The target is a zinc finger CHCC-type domain-containing protein from Alphaproteobacteria.

Target sequence: MADNIVPHFHNDAGVPVIEIGSHEFMCVGANPPFDHPHVFLDLGNDNEIICPYCSTLYRYAPDLAAGEARPPECVLKDVA

Starting nanobody, numbered sequentially rather than by an antibody scheme: EVQLVESGGGLVQPGRSLTLSCAASGFSSSIHASGWYRQAPGKQRELVAAITRELPHIIDSVRGRFTISRDNAKNSIYLQMNSLRPEDTALYYCARTDLYKDYYYARMYWGQGTQVTVSS

Predicted starting complex, target first:
């Protein structure tokens, strides 16, 4: 897995949907230390996916850059 | 081969109830998110309810009327739909995000859908 190349997202904000600009990414659930096991999510041919750990709904938004999310606070900036 | 098979759709009168079932086969992980989406004519597909191992999630428009549940022994999820209204008419899809073959990779799988029609 090339997890250092893909964006990482979290849902500390608790929003029902996170819009994202990438087809491949990592969901961490929340900022450490409350994160779940980091999981690689791949949209494939779909435009949305639900995280199997935290139930966060991710939806692809073509107007966003690959590392961006809406709302933007869902981007995990400090990847350990 | 993984499969999701929906059943339980049909034509009902307003105020009646239906139970939708979705049977999963071929999946090897116990960690998954499963749910029901619906798509009404001319509308985008929308999430109705989802459940992980711990928490259900239900959209506001059906809260108090619809209930999602799962039976891990049967590898199935259910959508109990009470007090059905004409605006609930849609093609209902079972969806599942699963940890395919390992714990680090997940993708979403879809059923073919079951039609629910509520005629006034």
């Amino acid at each position: 897995m090339a997890d250092n190349i893909v964006p990482h997202f979290h849902n500390d904000a608790g929003v029902p949907v996170i819009e994202i600009g990438s087809h491949e990414f990592m969901c961490v659930g929340a900022n450490p230390p409350f994160d779940h096991p980091h999981v690689f999510l791949d949209l494939g041919n779909d435009n949305e996916i639900i995280c199997p750990y935290c139930s966060t709904l991710y939806r692809y938004a073509p107007d966003l850059a690959a590392g961006e999310a809406r709302p933007p606070e869902c981007v995990l900036k400090d990847v350990a | 081969e993984v499969q999701l098979v929906e059943s339980g759709g049909g034509l009902v009168q307003p105020g009646r109830s239906l139970t939708l079932s979705c049977a999963a086969s071929g999946f090897s992980s116990s960690i998954h998110a499963s749910g029901w989406y619906r798509q009404a004519p001319g509308k985008q597909r929308e999430l109705v309810a989802a459940i992980t191992r711990e928490l259900p999630h239900i959209i506001d428009s059906v809260r108090g009327r619809f209930t999602i549940s799962r039976d891990n022994a049967k590898n199935s999820i259910y959508l109990q739909m009470n007090s059905l209204r004409p605006e609930d008419t849609a093609l209902y899809y079972c969806a599942r995000t699963d940890l395919y073959k390992d714990y680090y990779y997940a993708r979403m799988y879809w059923g073919q859908g079951t039609q629910v029609t509520v005629s006034s």

All structures and substitution effects described here are computed predictions, not measurements.

## Mutant 1

Problem: How does M108R, in the binder's CDR3, compare with the starting design?

Solution: It ranks better and becomes the reference, the design on which further substitutions are made. Met108 lay against target Ile49 and Ile50. Arg108 keeps the Ile49 contact, hydrogen-bonds to the backbone of target Leu43 and Glu48, and forms a salt bridge with Asp46. Its long stem and charged tip appear to suit this hydrophobic patch with an acidic rim.

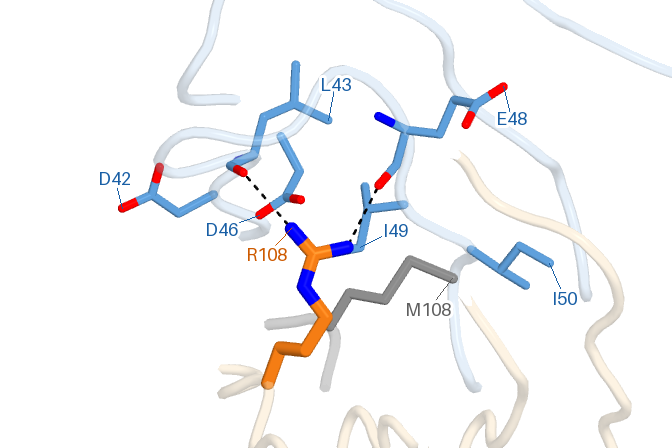
M108R near target Leu43, Asp46, Glu48 and Ile49, with the old side chain gray, the new one orange and target residues blue. Only one of the repeated predictions is pictured each time, with dashes for its possible hydrogen bonds; the text follows the consensus of the predictions, so the two can differ.

## Mutant 2

Problem: What does E54F do in CDR2?

Solution: Predicted affinity is about the same, so the reference stays. Glu54 grazed target Tyr53, whereas Phe54 rests against target Phe34, Cys54 and Ser55. The added packing brings no clear benefit.

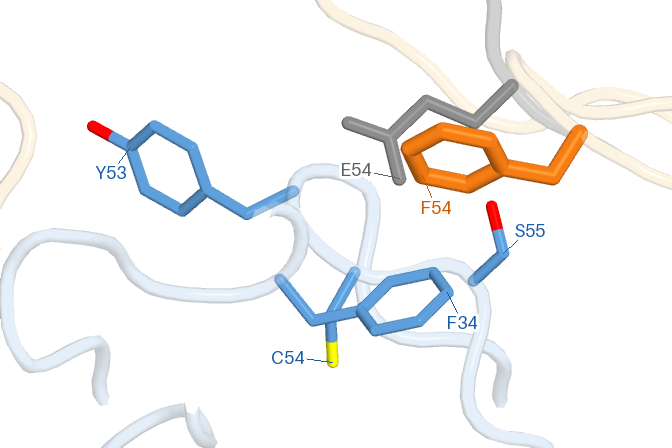
E54F beside target Phe34, Tyr53, Cys54 and Ser55.

## Mutant 3

Problem: What about E54V at the same position?

Solution: It is predicted to be harmless, but is not kept. Val54 trades the faint contact with target Tyr53 for a backbone hydrogen bond to Ser55. This position seems to tolerate quite different side chains.

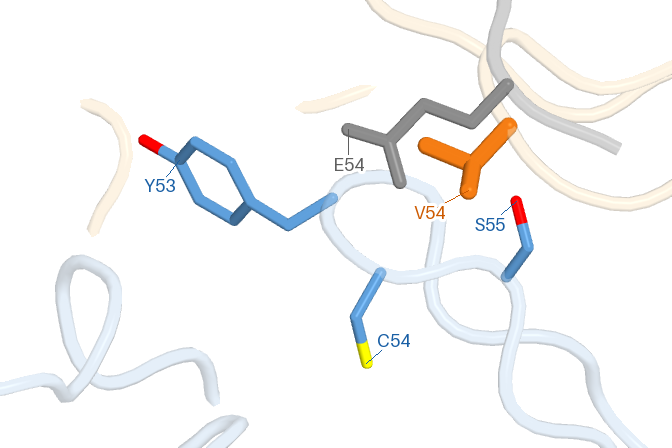
E54V beside target Tyr53, Cys54 and Ser55.

## Mutant 4

Problem: How does T52V/H57Y/L99A, spanning CDR2 and CDR3, fare?

Solution: Predicted binding is stronger, and this becomes the reference. Binder His57 touched target Ile50 and Leu57; the longer Tyr57 meets target Val17 and Leu57 and hydrogen-bonds to Arg59. Binder Val52 gives up threonine's hydrogen bond to target Ser55, while Ala99 keeps target Pro52 and Tyr53 but loses Val39. The tyrosine may explain the gain, but its effect is not isolated.

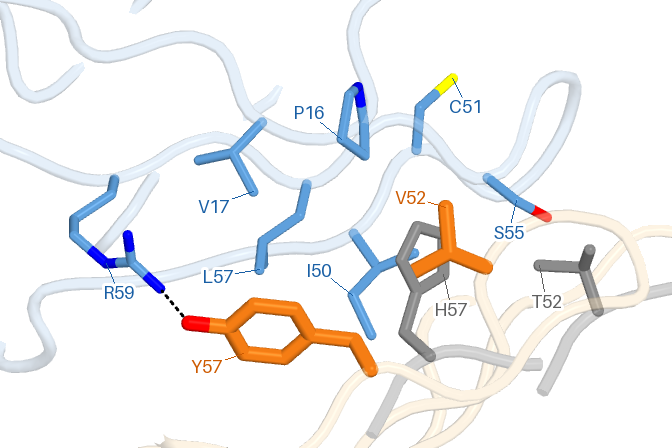
H57Y and T52V near target Val17, Ser55, Leu57 and Arg59.

## Mutant 5

Problem: What follows from R108K in CDR3?

Solution: The mutant ranks far worse and is dropped. Lys108 keeps the salt bridge to target Asp46 and the bond to the Glu48 backbone, but loses Leu43 and Ile49, and the binder shifts. Charge alone seems insufficient: arginine's branched tip can donate hydrogen bonds across a wider span.

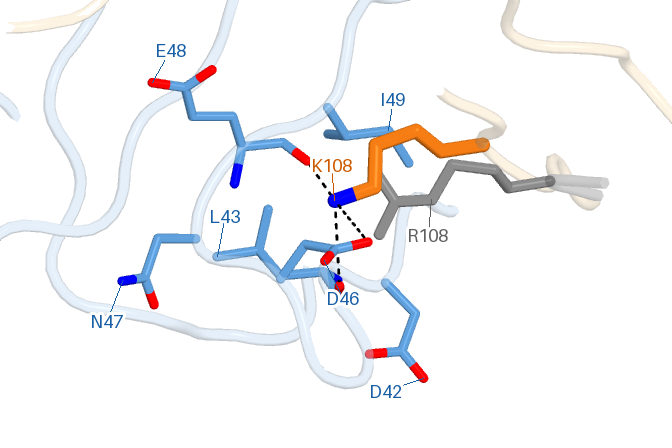
R108K among target Leu43, Asp46, Glu48 and Ile49.

## Mutant 6

Problem: What is the effect of V52S/R53S in CDR2?

Solution: Predicted affinity is far lower. In the reference, Val52 brushes target Pro16 and Ser55, and Arg53 leans on target Phe34. Serines may supply too little surface, but the mutant cannot be placed reliably, so the cause is uncertain.

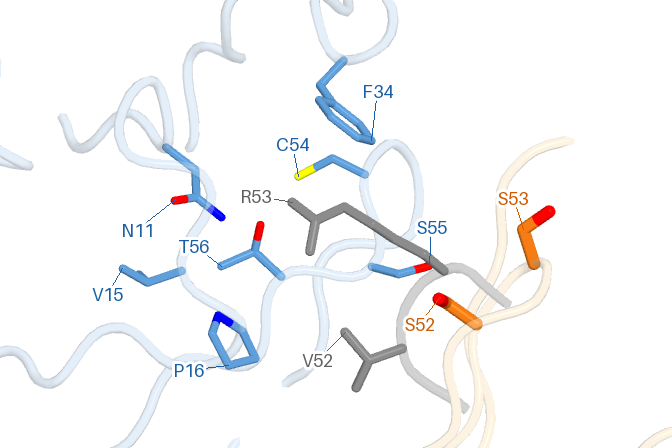
V52S/R53S laid onto the reference pose, near target Pro16, Phe34 and Ser55.

## Mutant 7

Problem: Where does V52L/T97R/R108Q, in CDR2 and CDR3, rank?

Solution: It ranks far worse, with no dependable model of the complex. Glutamine lacks the charge that paired binder Arg108 with target Asp46, and Arg97 may crowd target Pro52, where threonine rested. Neither effect can be separated from that of V52L.

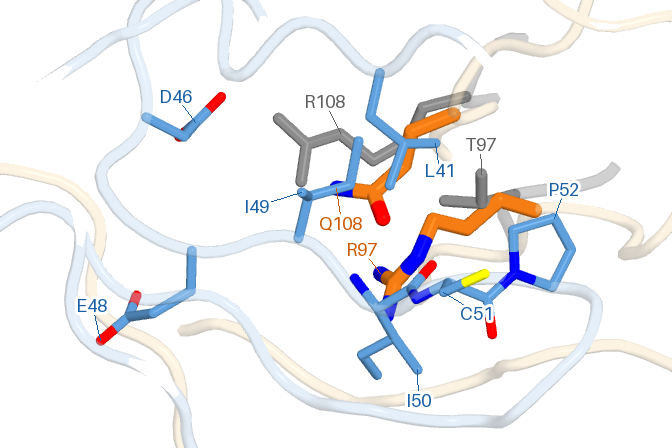
T97R and R108Q overlaid on the reference pose, near target Asp46, Glu48 and Pro52.

## Mutant 8

Problem: How does CDR3 respond to A99F?

Solution: Predicted binding is much weaker. Phe99 adds target Val39 to alanine's contacts with Pro52 and Tyr53, but the binder moves, and its Arg45 loses a salt bridge to target Asp46. Since leucine fitted here earlier, the rigid ring may be what displaces the binder.

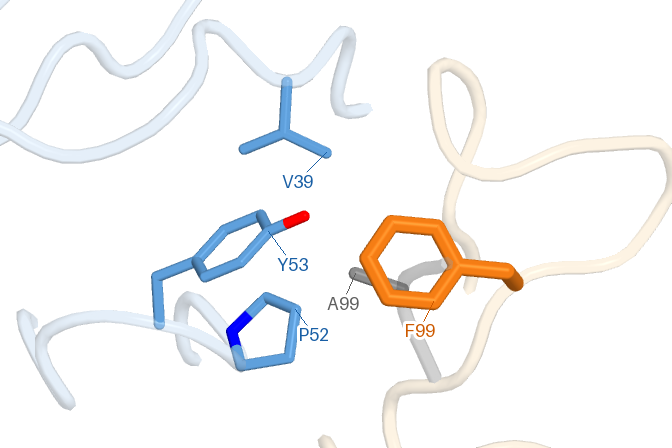
A99F beside target Val39, Pro52 and Tyr53.

## Mutant 9

Problem: What happens with G35Y in CDR1?

Solution: It is predicted to be very harmful. Gly35 only skims target Ile50, and with tyrosine no reliable binding position emerges. There is probably too little room for a ring.

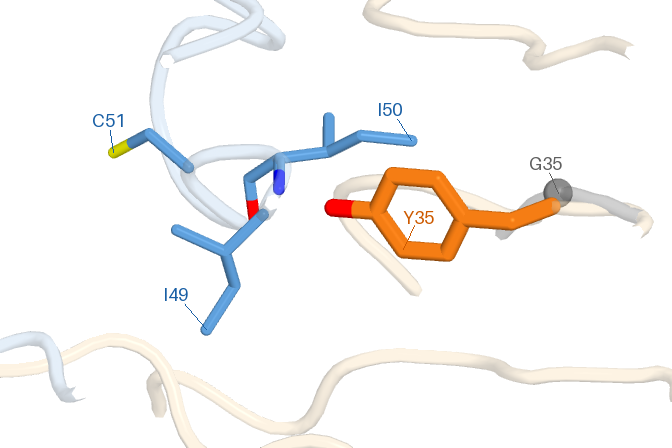
G35Y laid onto the reference pose, near target Ile49, Ile50 and Cys51.

## Mutant 10

Problem: Does R107Y in CDR3 change the ranking?

Solution: The mutant ranks far worse, and its placement is uncertain. Arg107 has no consistent contact with the target, so the contacts do not explain this result. An effect on loop shape is possible.

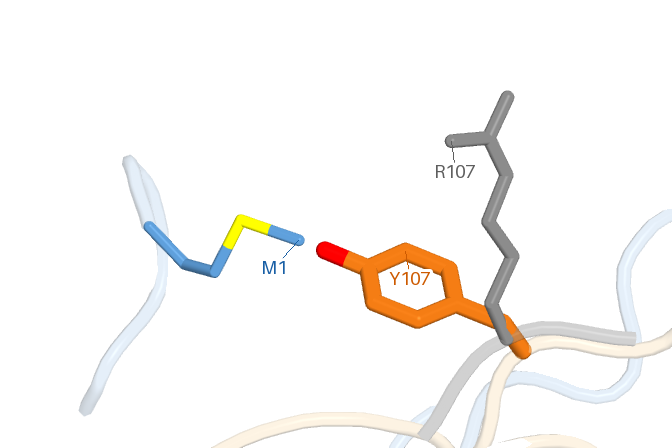
R107Y overlaid on the reference pose, with target Met1.

## Mutant 11

Problem: What does A33F do in CDR1?

Solution: Predicted affinity falls sharply. Ala33 sits against target Ile50, whereas the mutant yields no trustworthy complex. A space that suits a methyl group is probably too tight for phenylalanine.

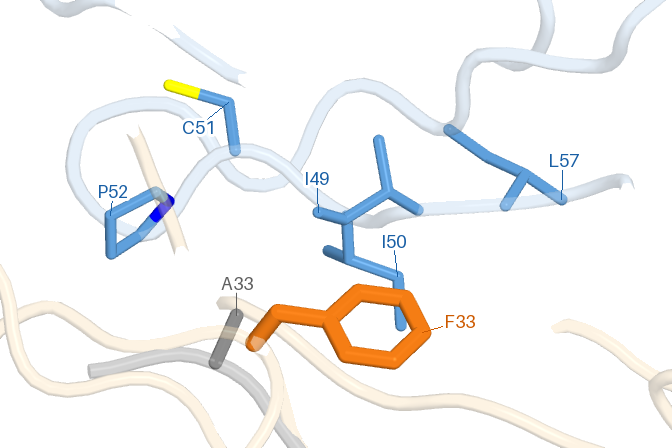
A33F laid onto the reference pose, near target Ile50 and Pro52.

## Mutant 12

Problem: How does H32T/A50V/A106I, with a substitution in each CDR, compare?

Solution: It ranks far worse. Binder Thr32 still grazes target Pro52, and Val50 still meets target Ile50. Ile106 gains packing against target Val39 and Leu41 but loses alanine's backbone hydrogen bond with Phe40. Losing this pairing with a target strand is a plausible cause, though A106I is not tested alone.

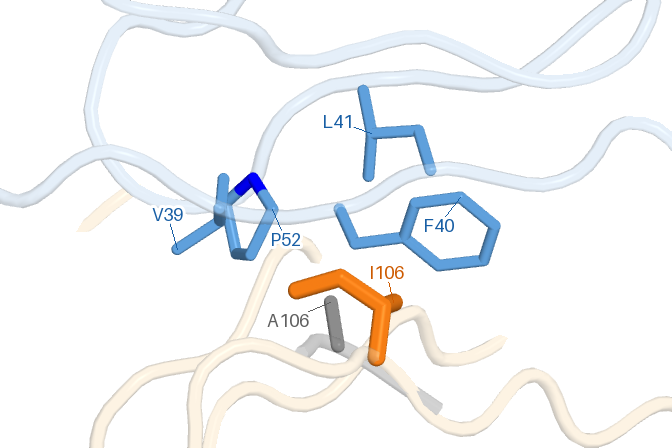
A106I among target Val39, Phe40, Leu41 and Pro52.

## Mutant 13

Problem: What comes of T97S/Y100K in CDR3?

Solution: Predicted binding is far weaker. Without threonine's methyl group, Ser97 only brushes target Pro52, while Lys100 replaces a faint contact with target Tyr53 by a backbone hydrogen bond. Looser packing may be responsible, but removing the binder's tyrosine could also matter.

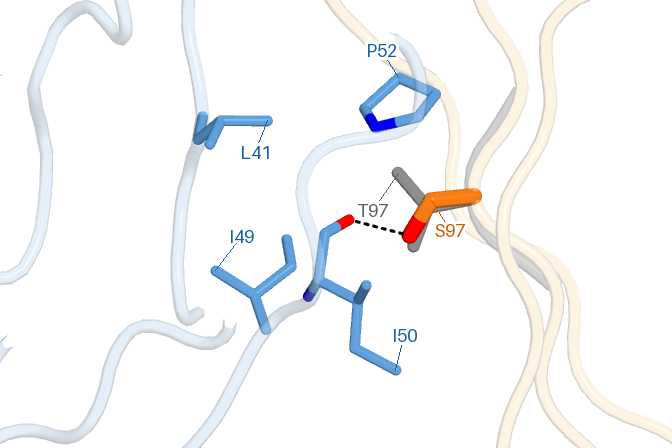
T97S near target Ile49, Ile50 and Pro52.

## Mutant 14

Problem: How does A33Y/V52T/Y104F, spread across the CDRs, fare?

Solution: The combination is predicted to be very harmful, leaving no credible binding position. Threonine was accommodated at binder position 52 earlier, and Tyr104 bonded to target Phe40 through its backbone. Suspicion therefore falls on Tyr33 crowding target Ile50, consistent with A33F.

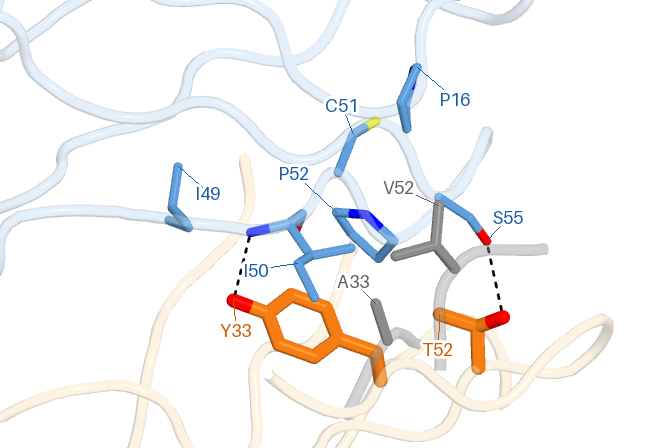
A33Y and V52T near target Ile50, Pro52 and Ser55.

## Mutant 15

Problem: What is the effect of A99V/K101D in CDR3?

Solution: The ranking is essentially unchanged, and the reference stays. Val99 adds target Val39 to alanine's contacts, while Asp101 loses lysine's slight touch on target Tyr53. A modest aliphatic side chain seems acceptable at position 99.

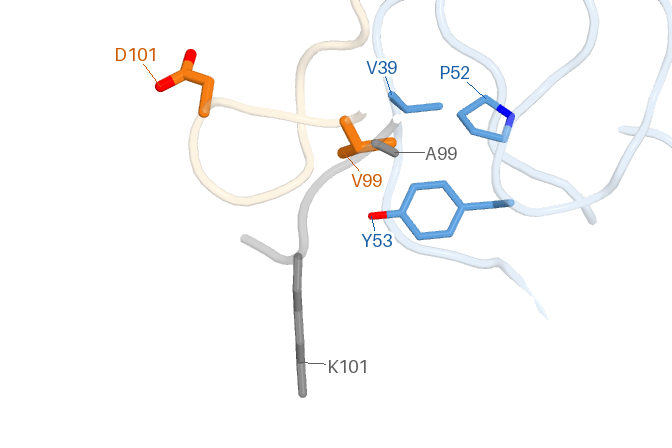
A99V/K101D near target Val39, Pro52 and Tyr53.

## Mutant 16

Problem: Where does I31Y/A33R/D98G, in CDR1 and CDR3, rank?

Solution: It ranks far worse and cannot be positioned with confidence. In the reference, Ile31 covers target Pro52 and Tyr53, Ala33 meets target Ile50, and Asp98 hardly reaches the target. The larger residues may crowd this surface, and glycine may loosen CDR3.

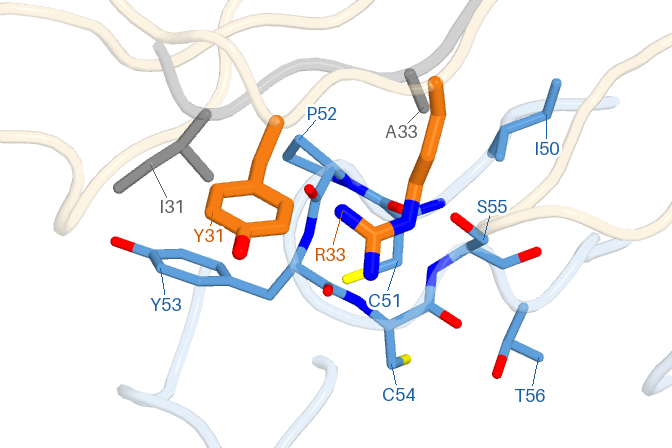
A33R and I31Y overlaid on the reference pose, near target Ile50, Pro52 and Tyr53.

## Mutant 17

Problem: What happens with R53K/Y104G in CDR2 and CDR3?

Solution: Predicted affinity is higher, making this the reference. Lys53 gives up arginine's contact with target Phe34, while Gly104 keeps the backbone hydrogen bond with target Phe40, which needs no side chain. Binder Ala33, Leu47 and Lys101 gain contacts with target Pro52, Ile50 and Pro37, respectively, although Tyr57 loses its bond to target Arg59. Glycine may let the loop settle better, but either substitution could contribute.

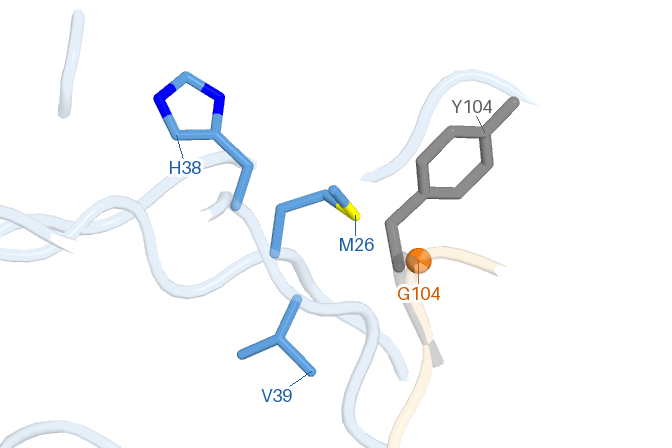
Y104G near target Met26, His38 and Val39.

## Mutant 18

Problem: How does V52S/T97I/A99V, in CDR2 and CDR3, compare?

Solution: Predicted binding is much weaker. Binder Ser52 gains a hydrogen bond to target Ser55 but loses valine's packing against Pro52. Ile97 adds target Ile49 and Ile50, and Val99 keeps alanine's contacts. Meanwhile, binder Ala33 and Leu47 lose target Ile50, perhaps displaced by the larger Ile97, though no substitution is isolated.

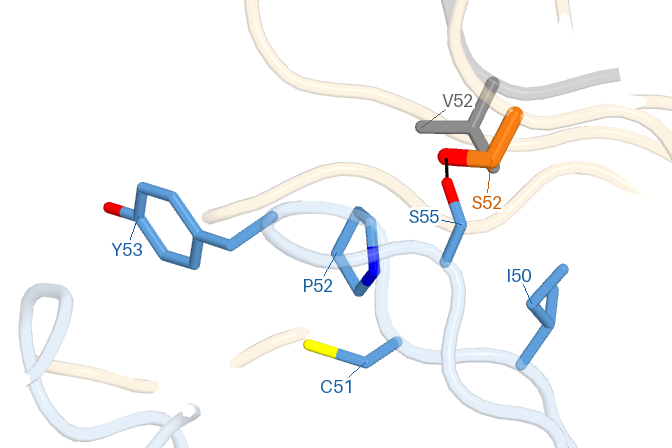
V52S near target Ile50, Pro52 and Ser55.

## What the predictions favor

The best design is mutant 17, which carries T52V/R53K/H57Y/L99A/Y104G/M108R. It ranks far better than the start and has a confidently predicted interface.

Final sequence: EVQLVESGGGLVQPGRSLTLSCAASGFSSSIHASGWYRQAPGKQRELVAAIVKELPYIIDSVRGRFTISRDNAKNSIYLQMNSLRPEDTALYYCARTDAYKDYGYARRYWGQGTQVTVSS

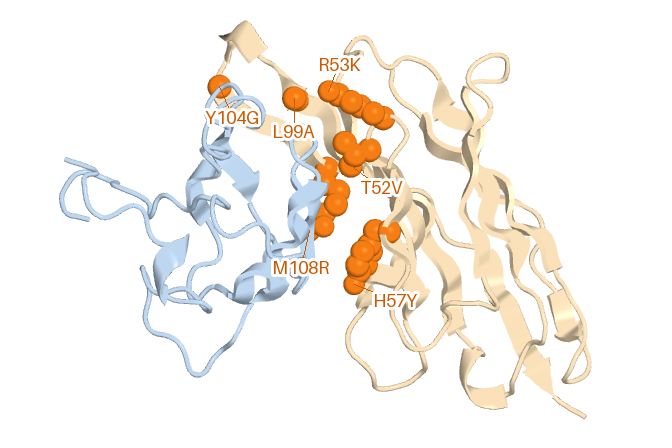
The final complex, with the target pale blue, the binder pale orange and side chains that differ from the start as orange spheres.

The predictions favor arginine at binder position 108, the only gain traced to a single substitution, where it bonds to the backbone of target Leu43 and Glu48. The binder's framework helps hold this acidic edge, with Tyr37 and Leu47 at target Glu48, and Arg45 and Trp110 at target Asp46. CDR3 pairs with the backbone of target Phe40 through the small residues Gly104 and Ala106.

Across target Ile50, Pro52 and Tyr53, the predictions favor compact, largely nonpolar binder residues: Ile31, Ala33, Val52, Thr97 and alanine or valine at 99. Nearby, binder Tyr57 rests on target Leu57, while position 54 is permissive.

They disfavor aromatic rings at binder positions 33, 35 and 99, tyrosine at 107 and lysine at 108. Serine at 52 and replacements of Thr97 or Ala106 also warrant caution, although these are seen only in combinations. Added packing appears to be worth little when it disturbs the hydrogen bonds and close fit already in place.